Engineer: A phenylalanine on a helix, with lysines and arginines around it, marks our site on the ribonuclease P protein component from the Patescibacteria group.

The target is: MLPKENRLRLDKDIKTLFAKGKGVFGVICGIKYRSNHLSVSRFAVVVGIKVSKKAVVRNRLRRQIRAMLRQELEHFRPGYDLMILVRPAAVNQTRDEIQTDLLKNLKKTPVL

The starting minibinder is: QYEKEVKRLKRRAKRLAKFPFDGPEELIKKIEKKIKGKDAEEAGDIIVDLVVDYLVEKMGLSPEDAELLADYILTQ

The predicted pose of the binder on its target:
Amino acid sequence: MLPKENRLRLDKDIKTLFAKGKGVFGVICGIKYRSNHLSVSRFAVVVGIKVSKKAVVRNRLRRQIRAMLRQELEHFRPGYDLMILVRPAAVNQTRDEIQTDLLKNLKKTPVL
Amino acid sequence: QYEKEVKRLKRRAKRLAKFPFDGPEELIKKIEKKIKGKDAEEAGDIIVDLVVDYLVEKMGLSPEDAELLADYILTQ
Repeated sequence: MLPKENRLRLDKDIKTLFAKGKGVFGVICGIKYRSNHLSVSRFAVVVGIKVSKKAVVRNRLRRQIRAMLRQELEHFRPGYDLMILVRPAAVNQTRDEIQTDLLKNLKKTPVL
Repeated sequence: QYEKEVKRLKRRAKRLAKFPFDGPEELIKKIEKKIKGKDAEEAGDIIVDLVVDYLVEKMGLSPEDAELLADYILTQ
């Protein structure tokens, strides 16, 4: 579970990410990111209903991805807001497959 | 595969290059209304869902094509 300081929490900040952030395409997870003016990096995990109509599935994916981010937290550079966009393809992937895709795409951002 | 499929869909819907935040006013207004008071992850979920719904309902894309194009648009 991500520490509170590493959670992107305000709707205005997610709007700014969608509108002005830089993107990395992902078949399993896409990323939007943008510099912030903070001493930490913050993450939001987005899992729309189109990924699964079942809340239990969406919450499982959120927990899995937050755990992957937590594992890498000491390696992340500070100063970025990031949104992880989970795609429907994630439902049929193993944890390892999701992690491999996520890390590959994070390495294309300044946060790693 | 992904990039090839997105190029095909983008060619079909060329006016979507700056969608949604420089796109249809009706979609932007609906997004603003629905995300008011939501936390970041809830707002993000809503934005993605509304973009996909717009592509299906207003542009006639299949759900599968709408999901792919929305991913491209939202990660530009």

How do they meet?

Analyst: Every structure and outcome here is computed, and none is measured. The binder's third and fourth helices cover target Phe18, while its acidic side chains pair with target Lys15, Lys50, Arg62, Arg66 and Arg87.

Engineer: What does the first round, Ile28Val + Asp71Ser + Leu74Val in the binder, do?

Analyst: Computed binding goes up sharply, making this the current lead. Ser71 hydrogen-bonds to target Arg87, replacing a salt bridge. Val74 stays against target Phe18 and adds a backbone hydrogen bond to target Lys32, while position 28 makes no lasting contact. Binder Val48 now reaches target Leu85 and binder Leu68 reaches target Phe25. Smaller side chains may let the fourth helix settle closer, though the credit can't be divided.

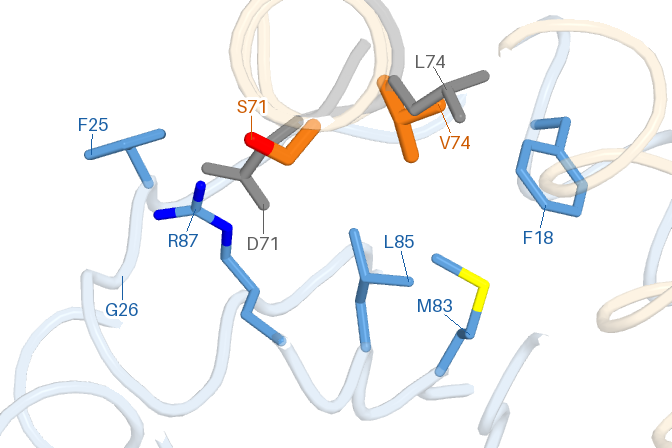
Leu74Val and Asp71Ser near target Phe18, Leu85 and Arg87, with old side chains gray, new ones orange and target residues blue. In every panel, a dashed line is a polar contact in that particular model; a bond that most other predictions lack is treated as absent in the text.

Engineer: And Lys38Met + Ala43Gly on that lead?

Analyst: Computed binding goes down a long way. Both positions only graze the target, yet binder Val48 loses target Phe18 and Leu85. Glycine may loosen the third helix.

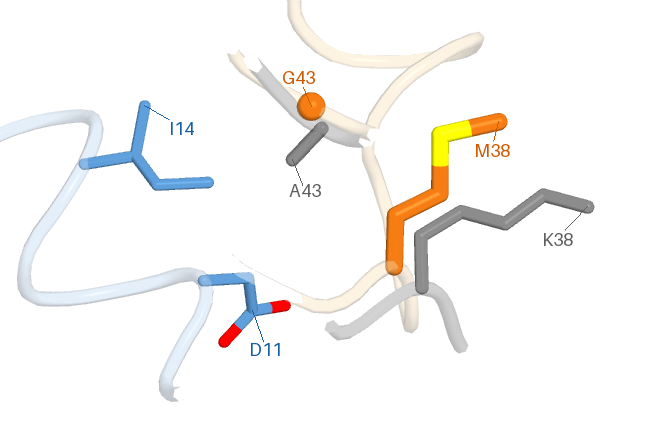
Lys38Met and Ala43Gly beside target Asp11 and Ile14.

Engineer: What about Ala40Leu + Glu41Asp?

Analyst: Computed binding goes down steeply, and no reliable pose emerges. In the lead, Ala40 nestles against target Leu8, Arg9 and Ile14, with a backbone hydrogen bond to Arg9. Glu41 hydrogen-bonds to the backbone of target Val45 and forms a salt bridge with target Arg66. Leucine may be too bulky, or aspartate too short.

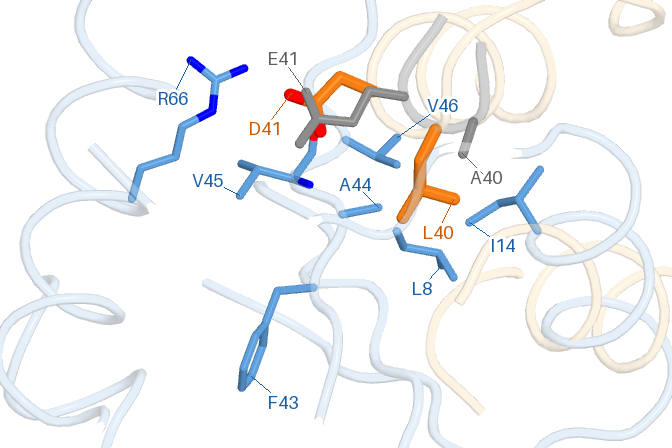
Glu41Asp and Ala40Leu, overlaid on the earlier pose, near target Leu8, Ile14, Val45 and Arg66.

Engineer: How does Tyr72Ile + Gln76Glu fare?

Analyst: Computed binding goes down heavily. Ile72 still touches target Phe25, but Glu76 loses glutamine's faint contacts, and binder Val74 parts from target Phe18 and Lys32. The fourth helix's tip seems to shift.

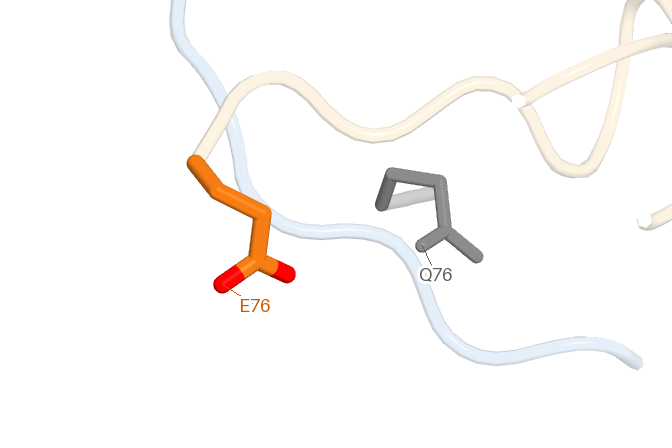
Gln76Glu, with the old binder overlaid on the new pose and no target residue close enough to draw.

Engineer: Next is Ile35Val + Gly44Ala.

Analyst: Computed binding goes down a lot, leaving the placement uncertain. The lead's Ile35 rests on target Lys15, and its Gly44 skims target Ile14, Phe18 and Val46. Even one added methyl might crowd that spot.

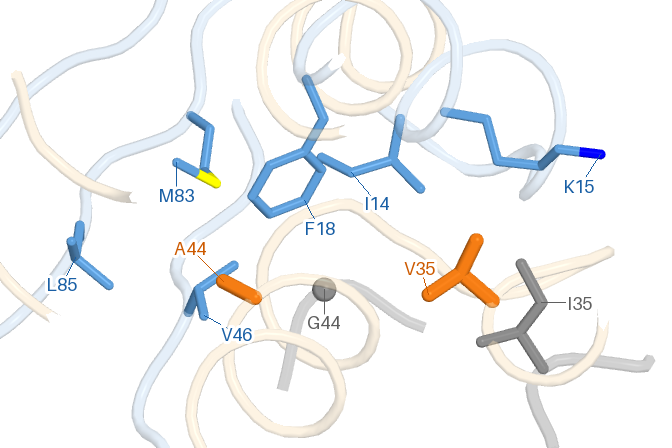
Gly44Ala and Ile35Val, overlaid on the earlier pose, near target Ile14, Lys15, Phe18 and Val46.

Engineer: What happens with Asp39Gln + Val48Phe + Glu67Trp?

Analyst: Computed binding goes far down, without a trustworthy pose. The lead's Asp39 only brushes target Arg9, but Val48 sits against target Phe18 and Leu85, where a ring may not fit. Tryptophan also cannot make Glu67's salt bridge to target Arg87.

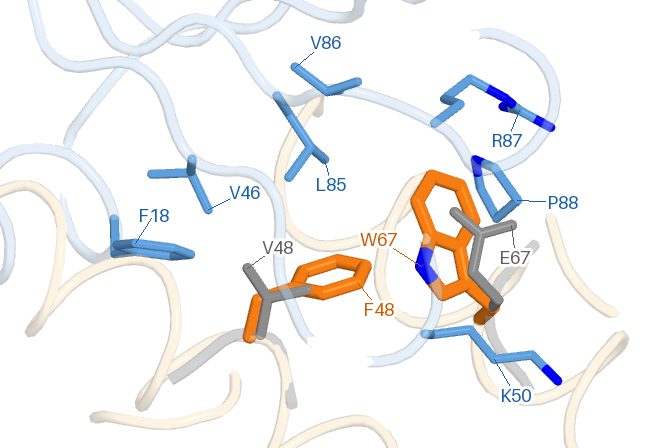
Glu67Trp and Val48Phe near target Phe18, Leu85, Arg87 and Pro88.

Engineer: And Glu32Ala + Ala40Gln + Glu41Gln?

Analyst: Computed binding goes down sharply, and the pose is unresolved. The charges that pair with target Lys15 and Arg66 both vanish, and position 40 grows. Any of these could be responsible.

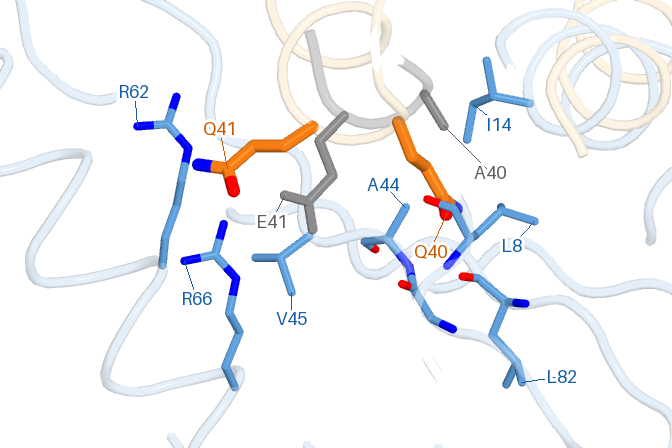
Glu41Gln and Ala40Gln, overlaid on the earlier pose, near target Leu8, Ile14, Val45 and Arg66.

Engineer: Where does Pro20Trp + Glu41Asn + Thr75Asn land?

Analyst: Computed binding goes well down, with no dependable placement. In the lead, Pro20 touches target Phe18 and Thr75 touches target Gly30. Both change shape, and asparagine lacks Glu41's reach and charge.

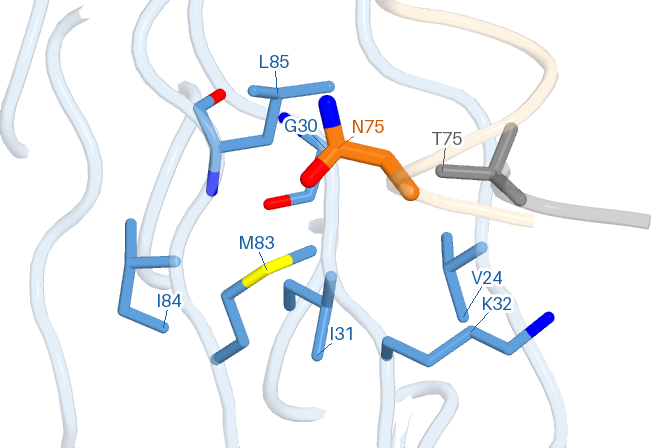
Thr75Asn, overlaid on the earlier pose, near target Val24, Gly30 and Lys32.

Engineer: How about Asp49Glu + Val74His?

Analyst: Computed binding goes down greatly, and no clear pose forms. The lead's Asp49 hydrogen-bonds to the backbone of target Ile49, so extra length could misplace the carboxylate. Histidine's polar ring may also suit target Phe18 less than valine does.

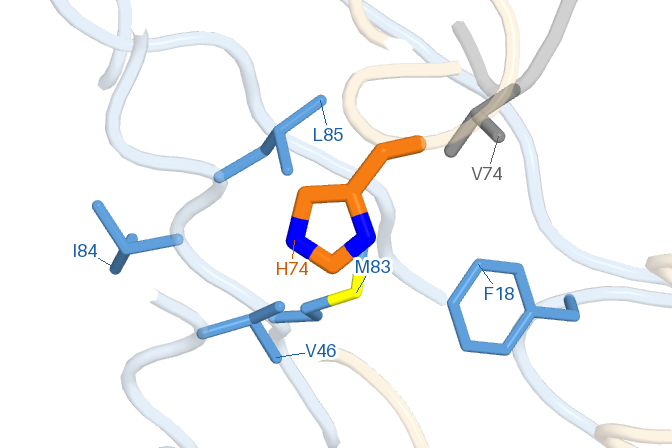
Val74His, overlaid on the earlier pose, near target Phe18, Met83 and Leu85.

Engineer: What comes of Asp39Gln + Ala43Tyr?

Analyst: Computed binding goes down markedly. The binder adopts a different pose, where neither new residue holds a target contact. Tyrosine may not fit where alanine grazes target Asp11 and Ile14.

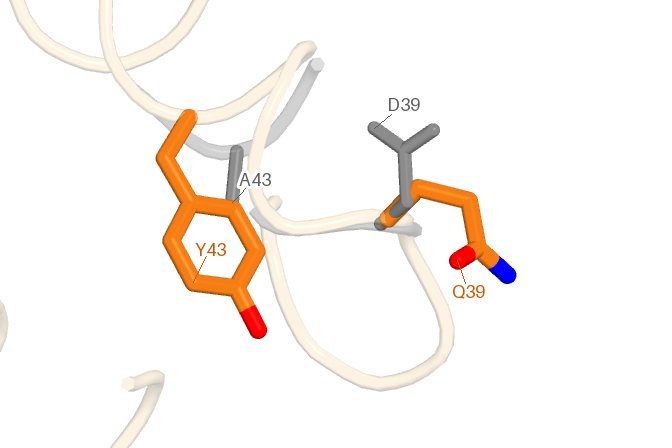
Ala43Tyr and Asp39Gln, with the old binder overlaid on the new pose and no target residue close enough to draw.

Engineer: And Ala40Gly + Glu41Val + Ala43Lys?

Analyst: Computed binding goes down steeply, with no settled pose. Glycine removes the methyl beside target Leu8 and Ile14, valine cannot make Glu41's polar bonds, and lysine adds bulk and positive charge near a basic surface.

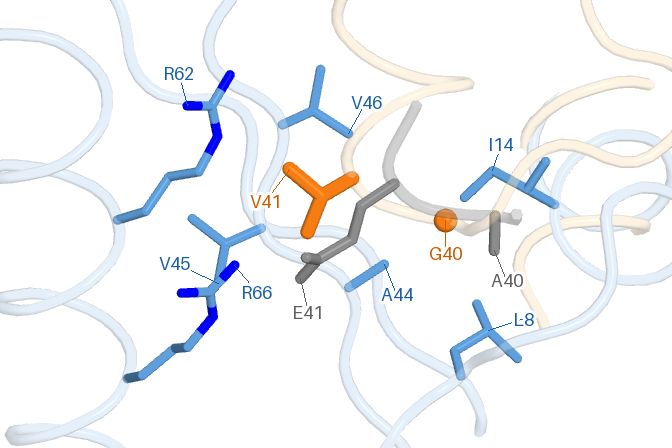
Glu41Val and Ala40Gly, overlaid on the earlier pose, near target Leu8, Ile14, Val45 and Arg66.

Engineer: What does Pro20Ala + Glu67Gln + Gln76Ile do?

Analyst: Computed binding goes down a long way, and the placement is unreliable. The proline against target Phe18 and the charge facing target Arg87 both disappear. The lead's Gln76 only brushes target Gly23 and Lys32.

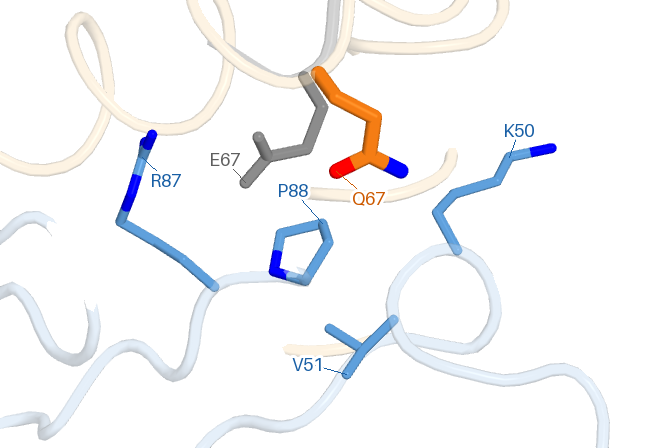
Glu67Gln near target Lys50, Arg87 and Pro88.

Engineer: Then Phe21His + Asp45Ser + Glu67Gln?

Analyst: Computed binding goes down, clearly but less severely. His21 keeps target Ala19 but loses target Lys15 and Phe18. Ser45 retains the hydrogen bond to target Val47's backbone, without the salt bridge to target Arg62. Gln67 swaps its salt bridge for a hydrogen bond to target Lys50's backbone. Since a pose survives, Glu67Gln alone probably doesn't explain the previous round.

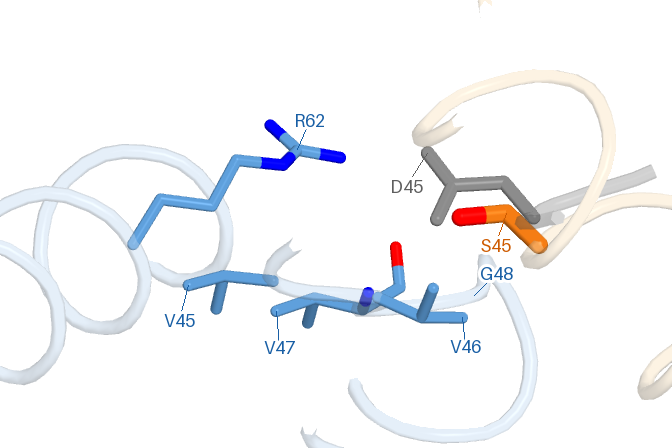
Asp45Ser near target Val47, Gly48 and Arg62.

Engineer: How does Pro20Asp + Ala40Met + Pro63Lys turn out?

Analyst: Computed binding goes far down, with no credible pose. A charge replaces the proline beside target Phe18, and methionine may overfill the space by target Leu8 and Ile14. The lead's Pro63 has no lasting target contact.

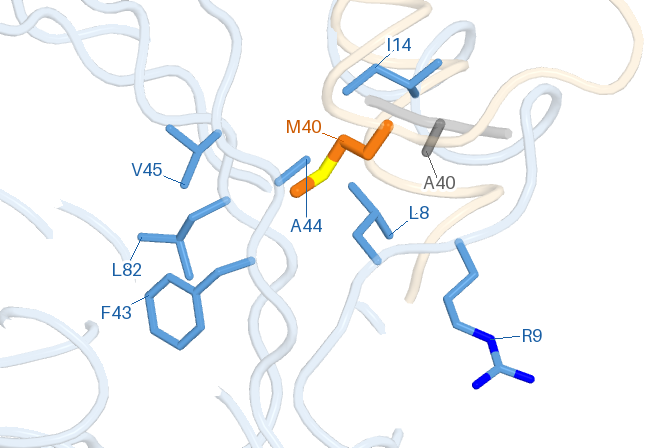
Ala40Met, overlaid on the earlier pose, near target Leu8, Arg9 and Ile14.

Engineer: What about Phe19Leu + Val51Met?

Analyst: Computed binding goes up clearly, and this becomes the current lead. Neither position steadily touches the target, before or after. Elsewhere, binder Ala43, Glu67 and Val74 gain contact with target Asp11, Lys50 and Leu85, respectively. Repacking within the binder is possible, but the contacts don't establish the cause.

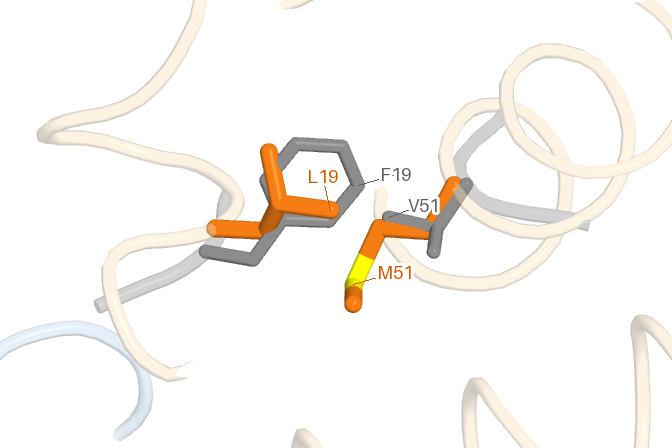
Phe19Leu and Val51Met, with no target residue close enough to draw.

Engineer: And Phe21Tyr + Ile35Tyr + Asp45Leu on the new lead?

Analyst: Computed binding goes down heavily. Tyr35 adds contact with target Asp11, but Tyr21 loses target Phe18, as does binder Val48. Leu45 touches target Gly48 while giving up both polar bonds, to target Val47 and Arg62.

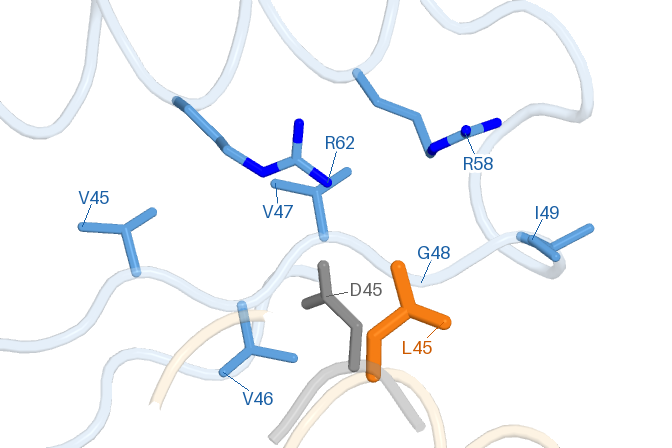
Asp45Leu near target Val47, Gly48 and Arg62.

Engineer: What does Ile35Met + Val74Ile give?

Analyst: Computed binding goes up plainly, so both substitutions are kept. Met35 holds target Lys15 and reaches target Asp11, which also gains a hydrogen bond from binder Gly37's backbone. Tyr35 reaches Asp11 too, so that contact guarantees nothing. Ile74 preserves valine's contacts with target Phe18, Leu85 and Lys32, perhaps filling the space better.

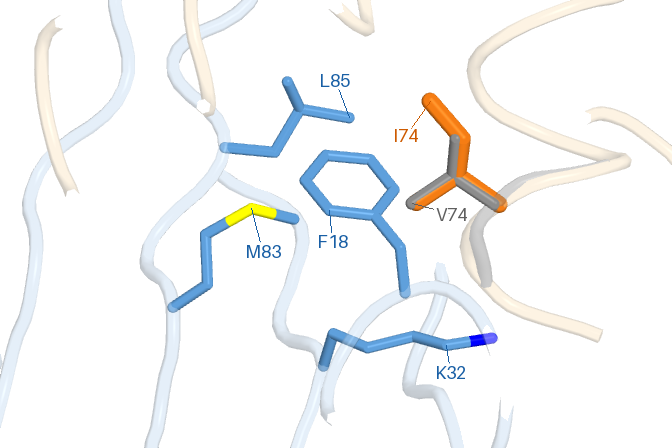
Val74Ile near target Phe18, Lys32, Met83 and Leu85.

Engineer: Which design is best overall?

Analyst: That one, with a confidently modelled interface and computed binding far above the start. It carries Phe19Leu + Ile28Val + Ile35Met + Val51Met + Asp71Ser + Leu74Ile.

Its sequence is: QYEKEVKRLKRRAKRLAKLPFDGPEELVKKIEKKMKGKDAEEAGDIIVDLMVDYLVEKMGLSPEDAELLASYIITQ

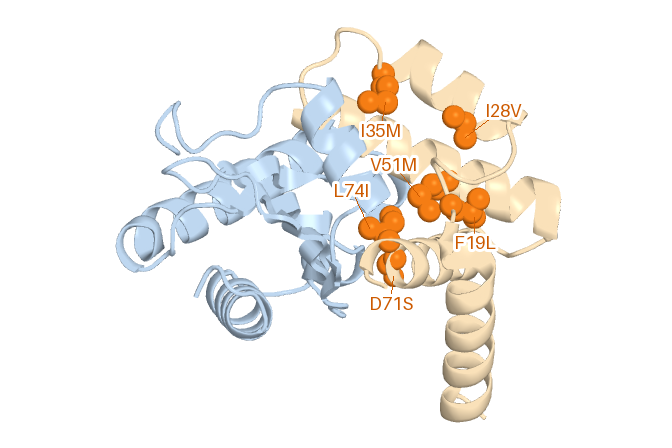
The final complex, with the target pale blue, the binder pale orange and side chains that differ from the start as orange spheres.

Engineer: So what does this target want from a binder?

Analyst: Substitutions always come in groups here, so each position's preference is an inference. The predictions favor nonpolar cover for target Phe18 from binder Phe21, Ile47, Val48 and a branched residue at 74, valine or isoleucine. They favor small binder residues at the start of the third helix: Ala40, Ala43 and Gly44. Binder Glu32, Glu41, Asp45 and Glu67 pair with target Lys15, Arg66, Arg62 and Arg87, respectively, and Glu41, Asp45 and Asp49 also hydrogen-bond to the target's backbone. Serine at binder position 71 and methionine at 35 complete the edges. The predictions argue against bulk at binder positions 40, 43 and 48, against replacing those acids, and against loosening the hold on target Phe18 and Leu85.